Designing a nanobody against cytochrome b5 domain-containing protein 1

The target is the cytochrome b5 heme-binding domain of human cytochrome b5 domain-containing protein 1.

Target sequence: RRYFTPAEVAQHNRPEDLWVSYLGRVYDLTSLAQEYKGNLLLKPIVEVAGQDISHWFDPKTRDIRKH

Starting nanobody, numbered sequentially along the chain: EVQLVESGGGLVQPGGSLRLSCAASGRTDGILIMAWYRQAPGKGRELVAGINIRGDTEYADSVKGRFTISRDNAKNTLYLQMNSLRPEDTAVYYCVAYRLGDPDPDRPVGKLESYWGQGTLVTVSS

The predicted pose of the binder on its target:
Amino acid sequence: RRYFTPAEVAQHNRPEDLWVSYLGRVYDLTSLAQEYKGNLLLKPIVEVAGQDISHWFDPKTRDIRKH
Amino acid sequence: EVQLVESGGGLVQPGGSLRLSCAASGRTDGILIMAWYRQAPGKGRELVAGINIRGDTEYADSVKGRFTISRDNAKNTLYLQMNSLRPEDTAVYYCVAYRLGDPDPDRPVGKLESYWGQGTLVTVSS
């Protein structure tokens, strides 16, 4: 299994090529971005394109952390 | 491995109200979006309402002002309050969660996965 550096993940930072990292894994969210194109629901994901989102969730309770 | 169970469907007269619930269990971390879809007889599945992790909401034009999506994070439960119901709202309503998938050692980049409930029937008829 290949590991990606933060710099490599950051190259994928647009709706047509959208990656995030979460708990040490990299995820391609491009299909979500296309399904919800122009939708307010996608805005926080587009804002963090190419970044780690592990801090969005409390691993102890699995609750969504407040932003 | 997210399990979604809908409830609250039933028969209601036009102008009435129903509240749908969707209880989530299992791996609920990594859910980015939850939504309600509906499928009327002989028609395709359509998005009714969605909510993201920030609490932003979106609605189909046909339900704006009548339906309200909300989430109770403490109970891991998604709701759809449906007011001013019309016969054209008759459908099976599905809860869906879009979650970051479990790790796959054979794939260097993971995917977002969708998890669907069994559906709950809403019938709006005199």
């Amino acid at each position: 299994r290949r590991y990606f550096t933060p710099a490599e993940v950051a190259q994928h930072n647009r709706p047509e090529d959208l990656w995030v990292s979460y708990l040490g894994r990299v995820y391609d969210l491009t299909s979500l971005a296309q399904e919800y194109k122009g939708n307010l629901l996608l805005k926080p994901i587009v804002e963090v394109a190419g970044q780690d989102i592990s801090h969005w969730f409390d691993p102890k309770t699995r609750d969504i952390r407040k932003h | 491995e997210v399990q979604l169970v809908e409830s609250g469907g039933g028969l209601v007269q036009p102008g009435g109200s129903l509240r749908l619930s969707c209880a989530a269990s299992g791996r609920t971390d990594g859910i980015l979006i939850m939504a309600w879809y509906r499928q009327a007889p002989g028609k395709g599945r359509e998005l009714v309402a969605g909510i993201n992790i920030r609490g932003d909401t979106e609605y189909a034009d046909s339900v704006k002002g009548r339906f309200t999506i909300s989430r109770d994070n403490a109970k891991n439960t998604l709701y759809l309050q449906m007011n001013s119901l019309r016969p054209e709202d008759t459908a099976v309503y599905y809860c869906v969660a879009y979650r970051l998938g479990d790790p796959d050692p054979d794939r260097p980049v993971g995917k977002l996965e969708s998890y669907w409930g069994q559906g709950t029937l809403v019938t709006v008829s005199s």

Every structure and every verdict on binding here comes from a computed prediction of the interface, with nothing measured.

1. With the starting nanobody as our template, what do the swaps D29Y and G50I do? In CDR1, D29 hydrogen-bonds to target Y22 and forms a salt bridge with R62, while G50 in CDR2 grazes target L41. The modelled interaction gets much weaker, so the template stays. Y29 lies against target D63 and R65, I50 meets target L40 and L41, and the binder shifts. Lost polar bonds, added bulk or both could be responsible.

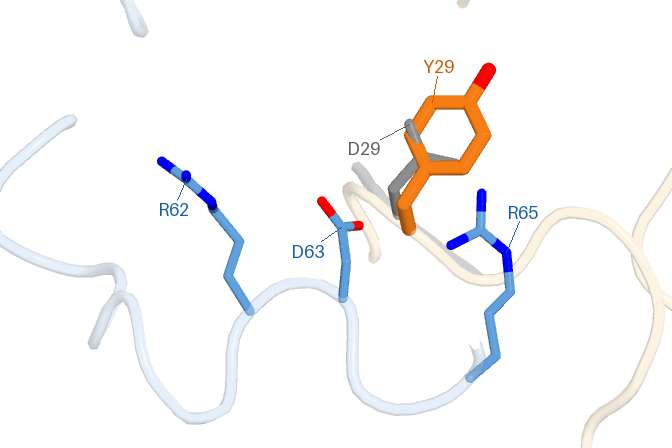
D29Y near target R62, D63 and R65, with the old binder overlaid on the new pose (old side chain gray, new orange, target blue). Dashes in these pictures mark polar contacts in a single prediction; the text goes by what most predictions agree on, which may be fewer bonds.

2. What about N52M in CDR2 with P103Q in CDR3? N52 touches target P44 and hydrogen-bonds to the backbone of L41; P103 rests on target R25. This mutant weakens the modelled interaction and is dropped. Q103 still meets R25, and M52 reaches target P44, I45 and W56, but methionine cannot replace the amide's hydrogen bond, a plausible cost.

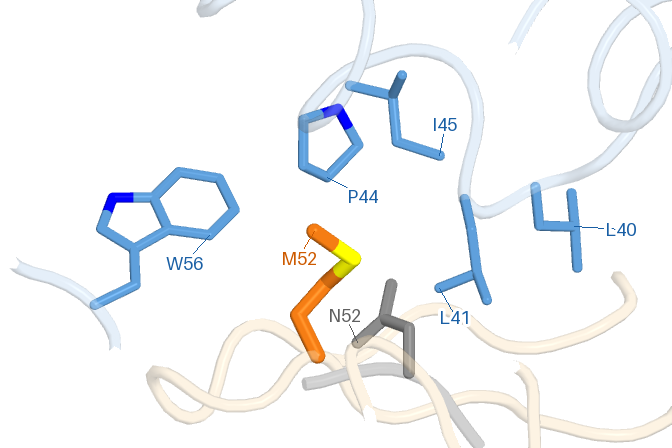
N52M among target L40, L41, P44, I45 and W56.

3. How does CDR3 take G101L and V109W? The G101 backbone bonds to target Y27, and V109 nestles among target F4, W19, V26, Y27 and D28. Predicted strength hardly moves, and the template stands. L101 only brushes Y27 and W109 keeps just D28, though a new hydrogen bond from binder D102 to target Y27 may compensate.

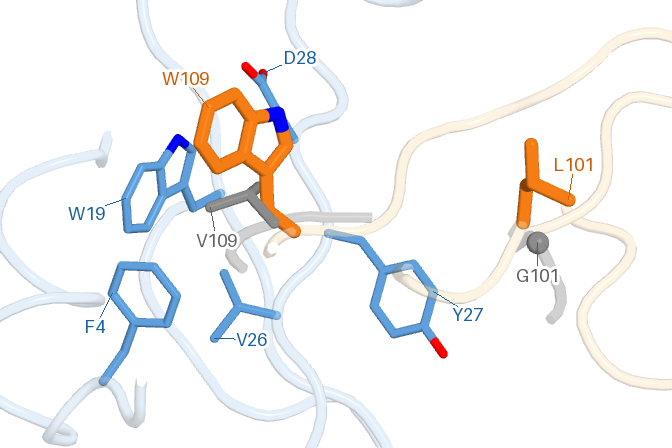
V109W and G101L with target F4, W19, V26, Y27 and D28.

4. What if I53V trims a CDR2 residue lying on target W56, F57 and I64, while P103D puts a charge beside target R25? The modelled interaction is about the same, and neither swap is kept. Valine holds the same hydrophobic partners, and D103 forms a salt bridge with R25 that brings no evident net benefit.

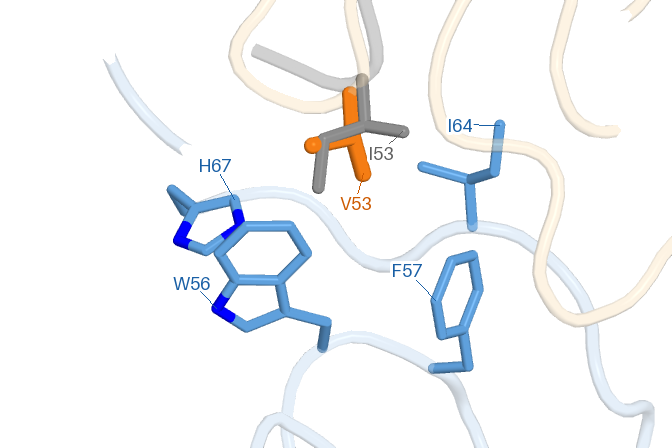
I53V beside target W56, F57 and I64.

5. What happens when I53Y and D56F bring rings into CDR2, where I53 occupies that hydrophobic patch and D56 leans on target L40? The modelled interaction becomes far weaker, and both are discarded. Y53 hydrogen-bonds to target W56 but leaves I64, and F56 moves to target P44. Binder R54 and E58 lose polar bonds, suggesting that the added bulk unsettles the loop.

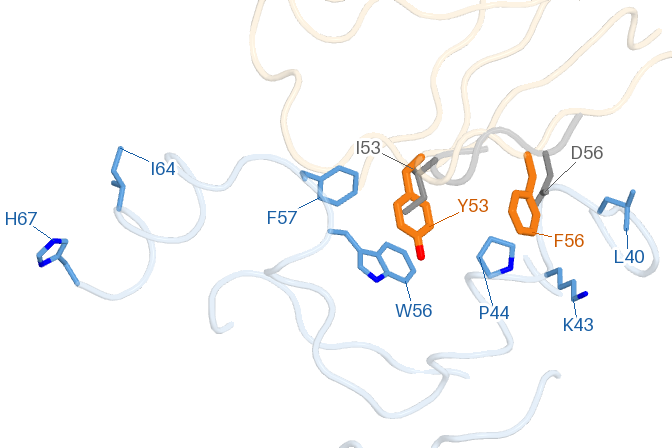
I53Y and D56F near target L40, P44, W56, F57 and I64.

6. Do R27Q and T57M matter, given that R27 in CDR1 sits near the like-charged target R62 and T57 in CDR2 skims target L40 and L41? Predicted binding stays about level, so we keep the template. Q27 has no lasting contact and M57 still only skims, so both positions seem peripheral.

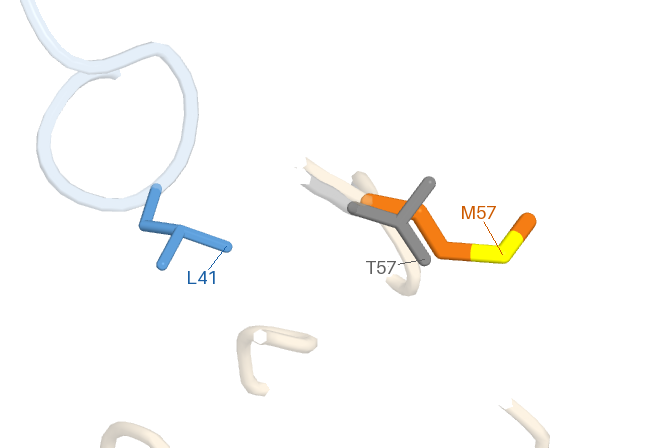
T57M beside target L41.

7. What follows from G30S and Y98G, when G30 in CDR1 scarcely reaches target Y22 and F57, and Y98 in CDR3 lies against target Y36? A weaker modelled interaction results, and the mutant is set aside. S30 settles on Y22, but G98 has no steady partner. Losing the aromatic contact is the likelier cause, though this pair alone cannot establish it.

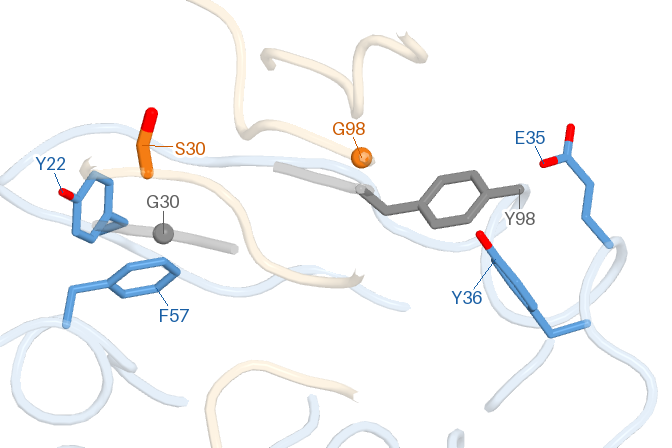
G30S and Y98G with target Y22, E35, Y36 and F57.

8. How does D56M fare alone, replacing the aspartate on target L40? It leaves the modelled interaction essentially unchanged and is not adopted. Methionine touches target L40 and K43, while binder R54 loses its salt bridge to target E47. Perhaps neither change matters much.

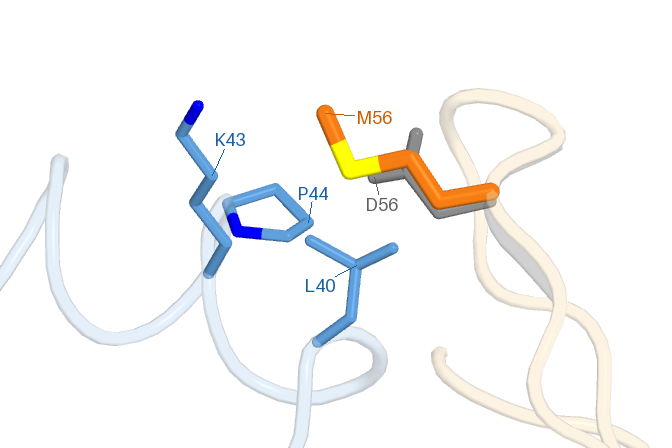
D56M near target L40, K43 and P44.

9. What do D104W and P108W bring to CDR3, where D104 grazes target R25 and P108 sits on target F4? There is no appreciable change in predicted strength, and the template remains. W104 still hardly reaches R25, and W108 trades F4 for target R2, so the large rings probably bury little extra surface.

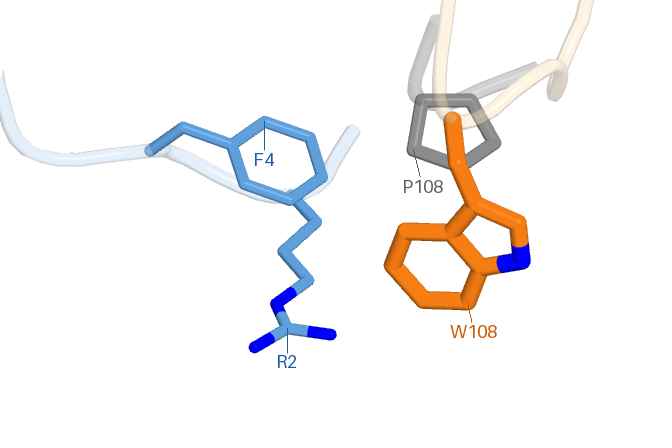
P108W with target R2 and F4.

10. What does R54E do to a CDR2 residue that touches target P44 and forms a salt bridge with E47? The modelled interaction gets slightly stronger, and this mutant becomes the template. E54 keeps P44 but now sits near a like charge in E47. The contacts do not explain the gain, though the salt bridge appears dispensable.

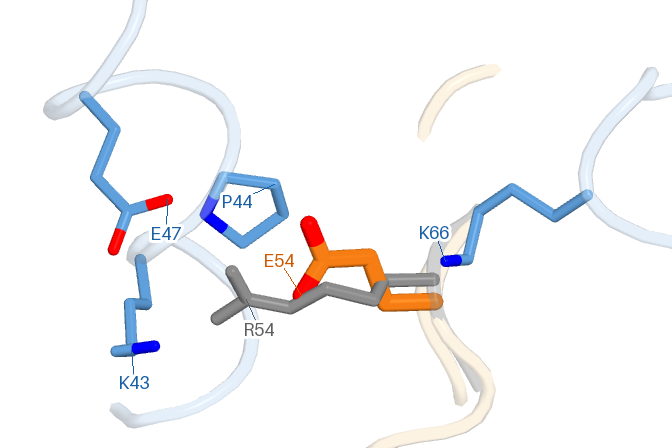
R54E among target K43, P44, E47 and K66.

11. How does I53V behave alone on this template, where I53 touches target P44, W56, I64 and K66? Modelled strength holds roughly steady, and the swap is left out. V53 keeps all but K66, which now pairs with binder E54. The extra carbon of isoleucine apparently contributes little.

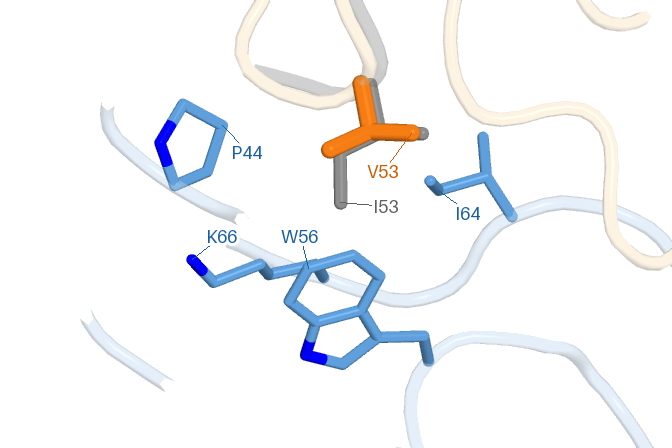
I53V with target P44, W56, I64 and K66.

12. And if I53V, in that same patch, comes with G30S, at the glycine just brushing target Y22 and F57? The pair slightly strengthens the modelled interaction, and both enter the template. V53 again holds target P44, W56 and I64, while S30 rests against Y22 and F57. Since valine alone was neutral, serine probably supplies the gain in this setting, perhaps by filling a small gap.

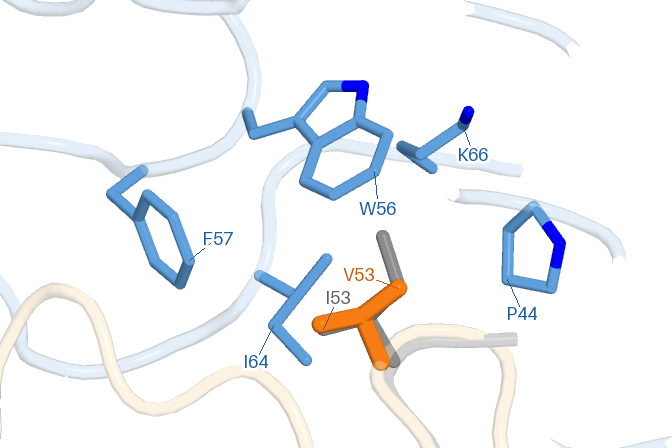
I53V amid target P44, W56, F57, I64 and K66.

13. What comes of D104W with P108L, now that the D104 backbone bonds to target R25 and P108 still lies on target F4? The modelled interaction is much as before, and neither is retained. L108 spans target R2 and F4, but binder W104 and R107 no longer bond to R25. Gains and losses may cancel.

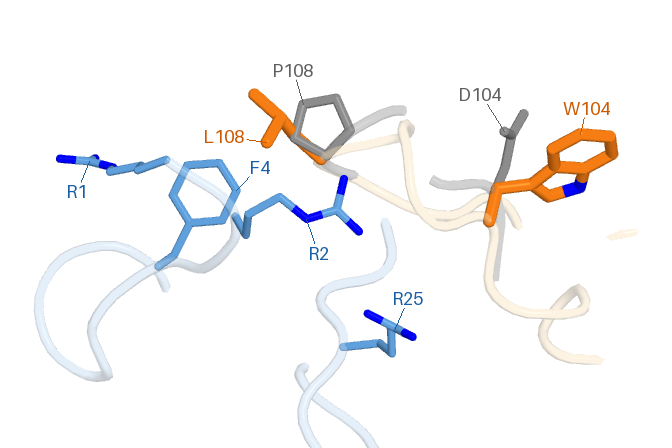
P108L and D104W near target R1, R2, F4 and R25.

14. What about R107E and G110L in CDR3, where R107 bonds through its backbone to target R25, and G110 pairs backbone to backbone with target V26 and D28? We get a slightly stronger modelled interaction and carry both forward. Those bonds survive, and L110 adds side-chain contact with target R25 and Y27. That packing may help, as may an acid near R25, but the effects are not separated.

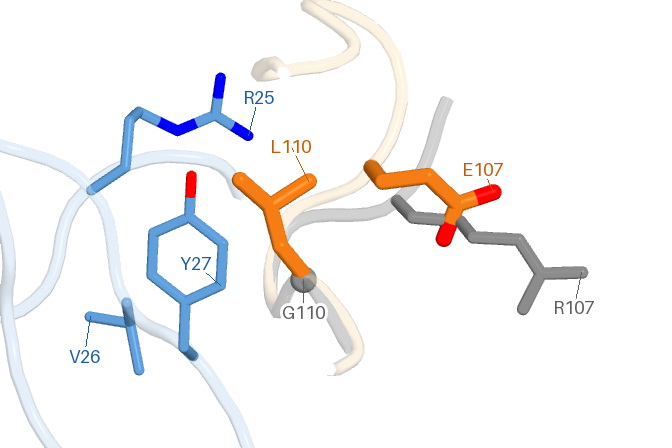
G110L and R107E beside target R25, V26 and Y27.

15. Where do P108D and L112V lead, with P108 on target F4 and L112, also in CDR3, on target L29 and L32? The modelled interaction gets stronger, and the template takes both. D108 keeps F4, touches target R2 and hydrogen-bonds to its backbone, while V112 retains only L29. The new bond is an attractive explanation, since mutants with tryptophan or leucine at 108 gained nothing, but valine may share the credit.

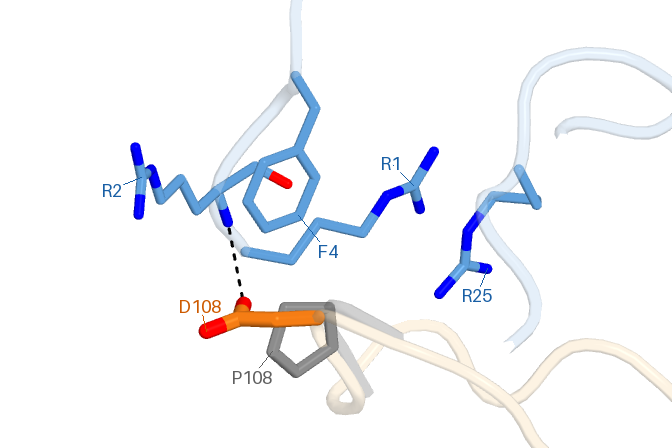
P108D among target R1, R2, F4 and R25.

16. What is the effect of L32Y and I51Y? Binder L32 in CDR1 contacts target L29, L32, I45, W56 and F57, whereas I51 in CDR2 only grazes target L41. The modelled interaction weakens sharply, and the template is unchanged. Y32 loses target L29 and F57, and Y51 barely reaches target L41 and H67. Tyrosine may be too large and polar for the hydrophobic cluster, although Y51 could also disturb CDR2.

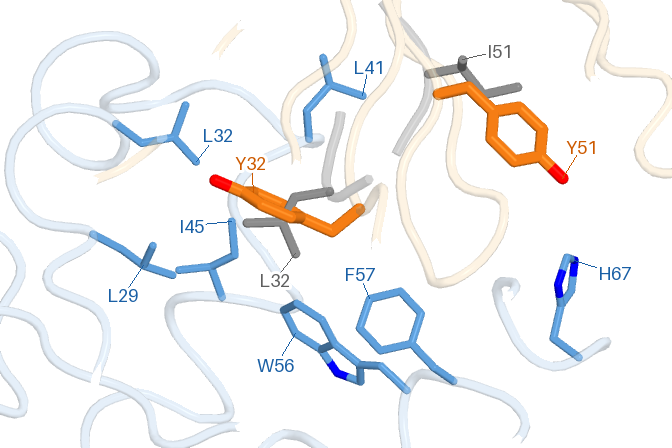
L32Y and I51Y with target L29, L32, L41, I45, W56, F57 and H67.

The best design is mutant 15, carrying G30S, I53V, R54E, R107E, P108D, G110L and L112V. Its interface is confidently predicted, and its modelled interaction is far stronger than the starting nanobody's.

Final sequence: EVQLVESGGGLVQPGGSLRLSCAASGRTDSILIMAWYRQAPGKGRELVAGINVEGDTEYADSVKGRFTISRDNAKNTLYLQMNSLRPEDTAVYYCVAYRLGDPDPDEDVLKVESYWGQGTLVTVSS

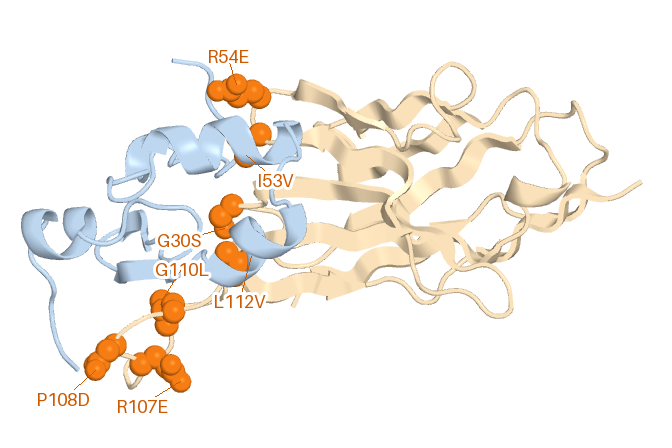
The final complex, with the target pale blue, the binder pale orange and side chains that differ from the start as orange spheres.

So what does this target want from a binder? The predictions favor moderately sized aliphatic side chains against target W56 and F57: leucine at binder position 32, and valine or isoleucine at 53. Around them, they favor a small serine at 30, an asparagine at 52 bonding to the backbone of target L41, and a tyrosine at 98 against target E35 and Y36.

In CDR3, they favor backbone hydrogen bonds along target R25 to D28, with binder V109 and L110 providing packing. Acids at 107 and 108, near target R25 and R2, and valine at 112 also belong to the preferred design, though each arrived with another swap.

The predictions argue against the paired bulky swaps at binder positions 29 and 50, 53 and 56, and 32 and 51, and suggest caution about removing N52 or Y98. Tryptophans in CDR3 bring no predicted gain, and a salt bridge alone is a poor guide to modelled strength.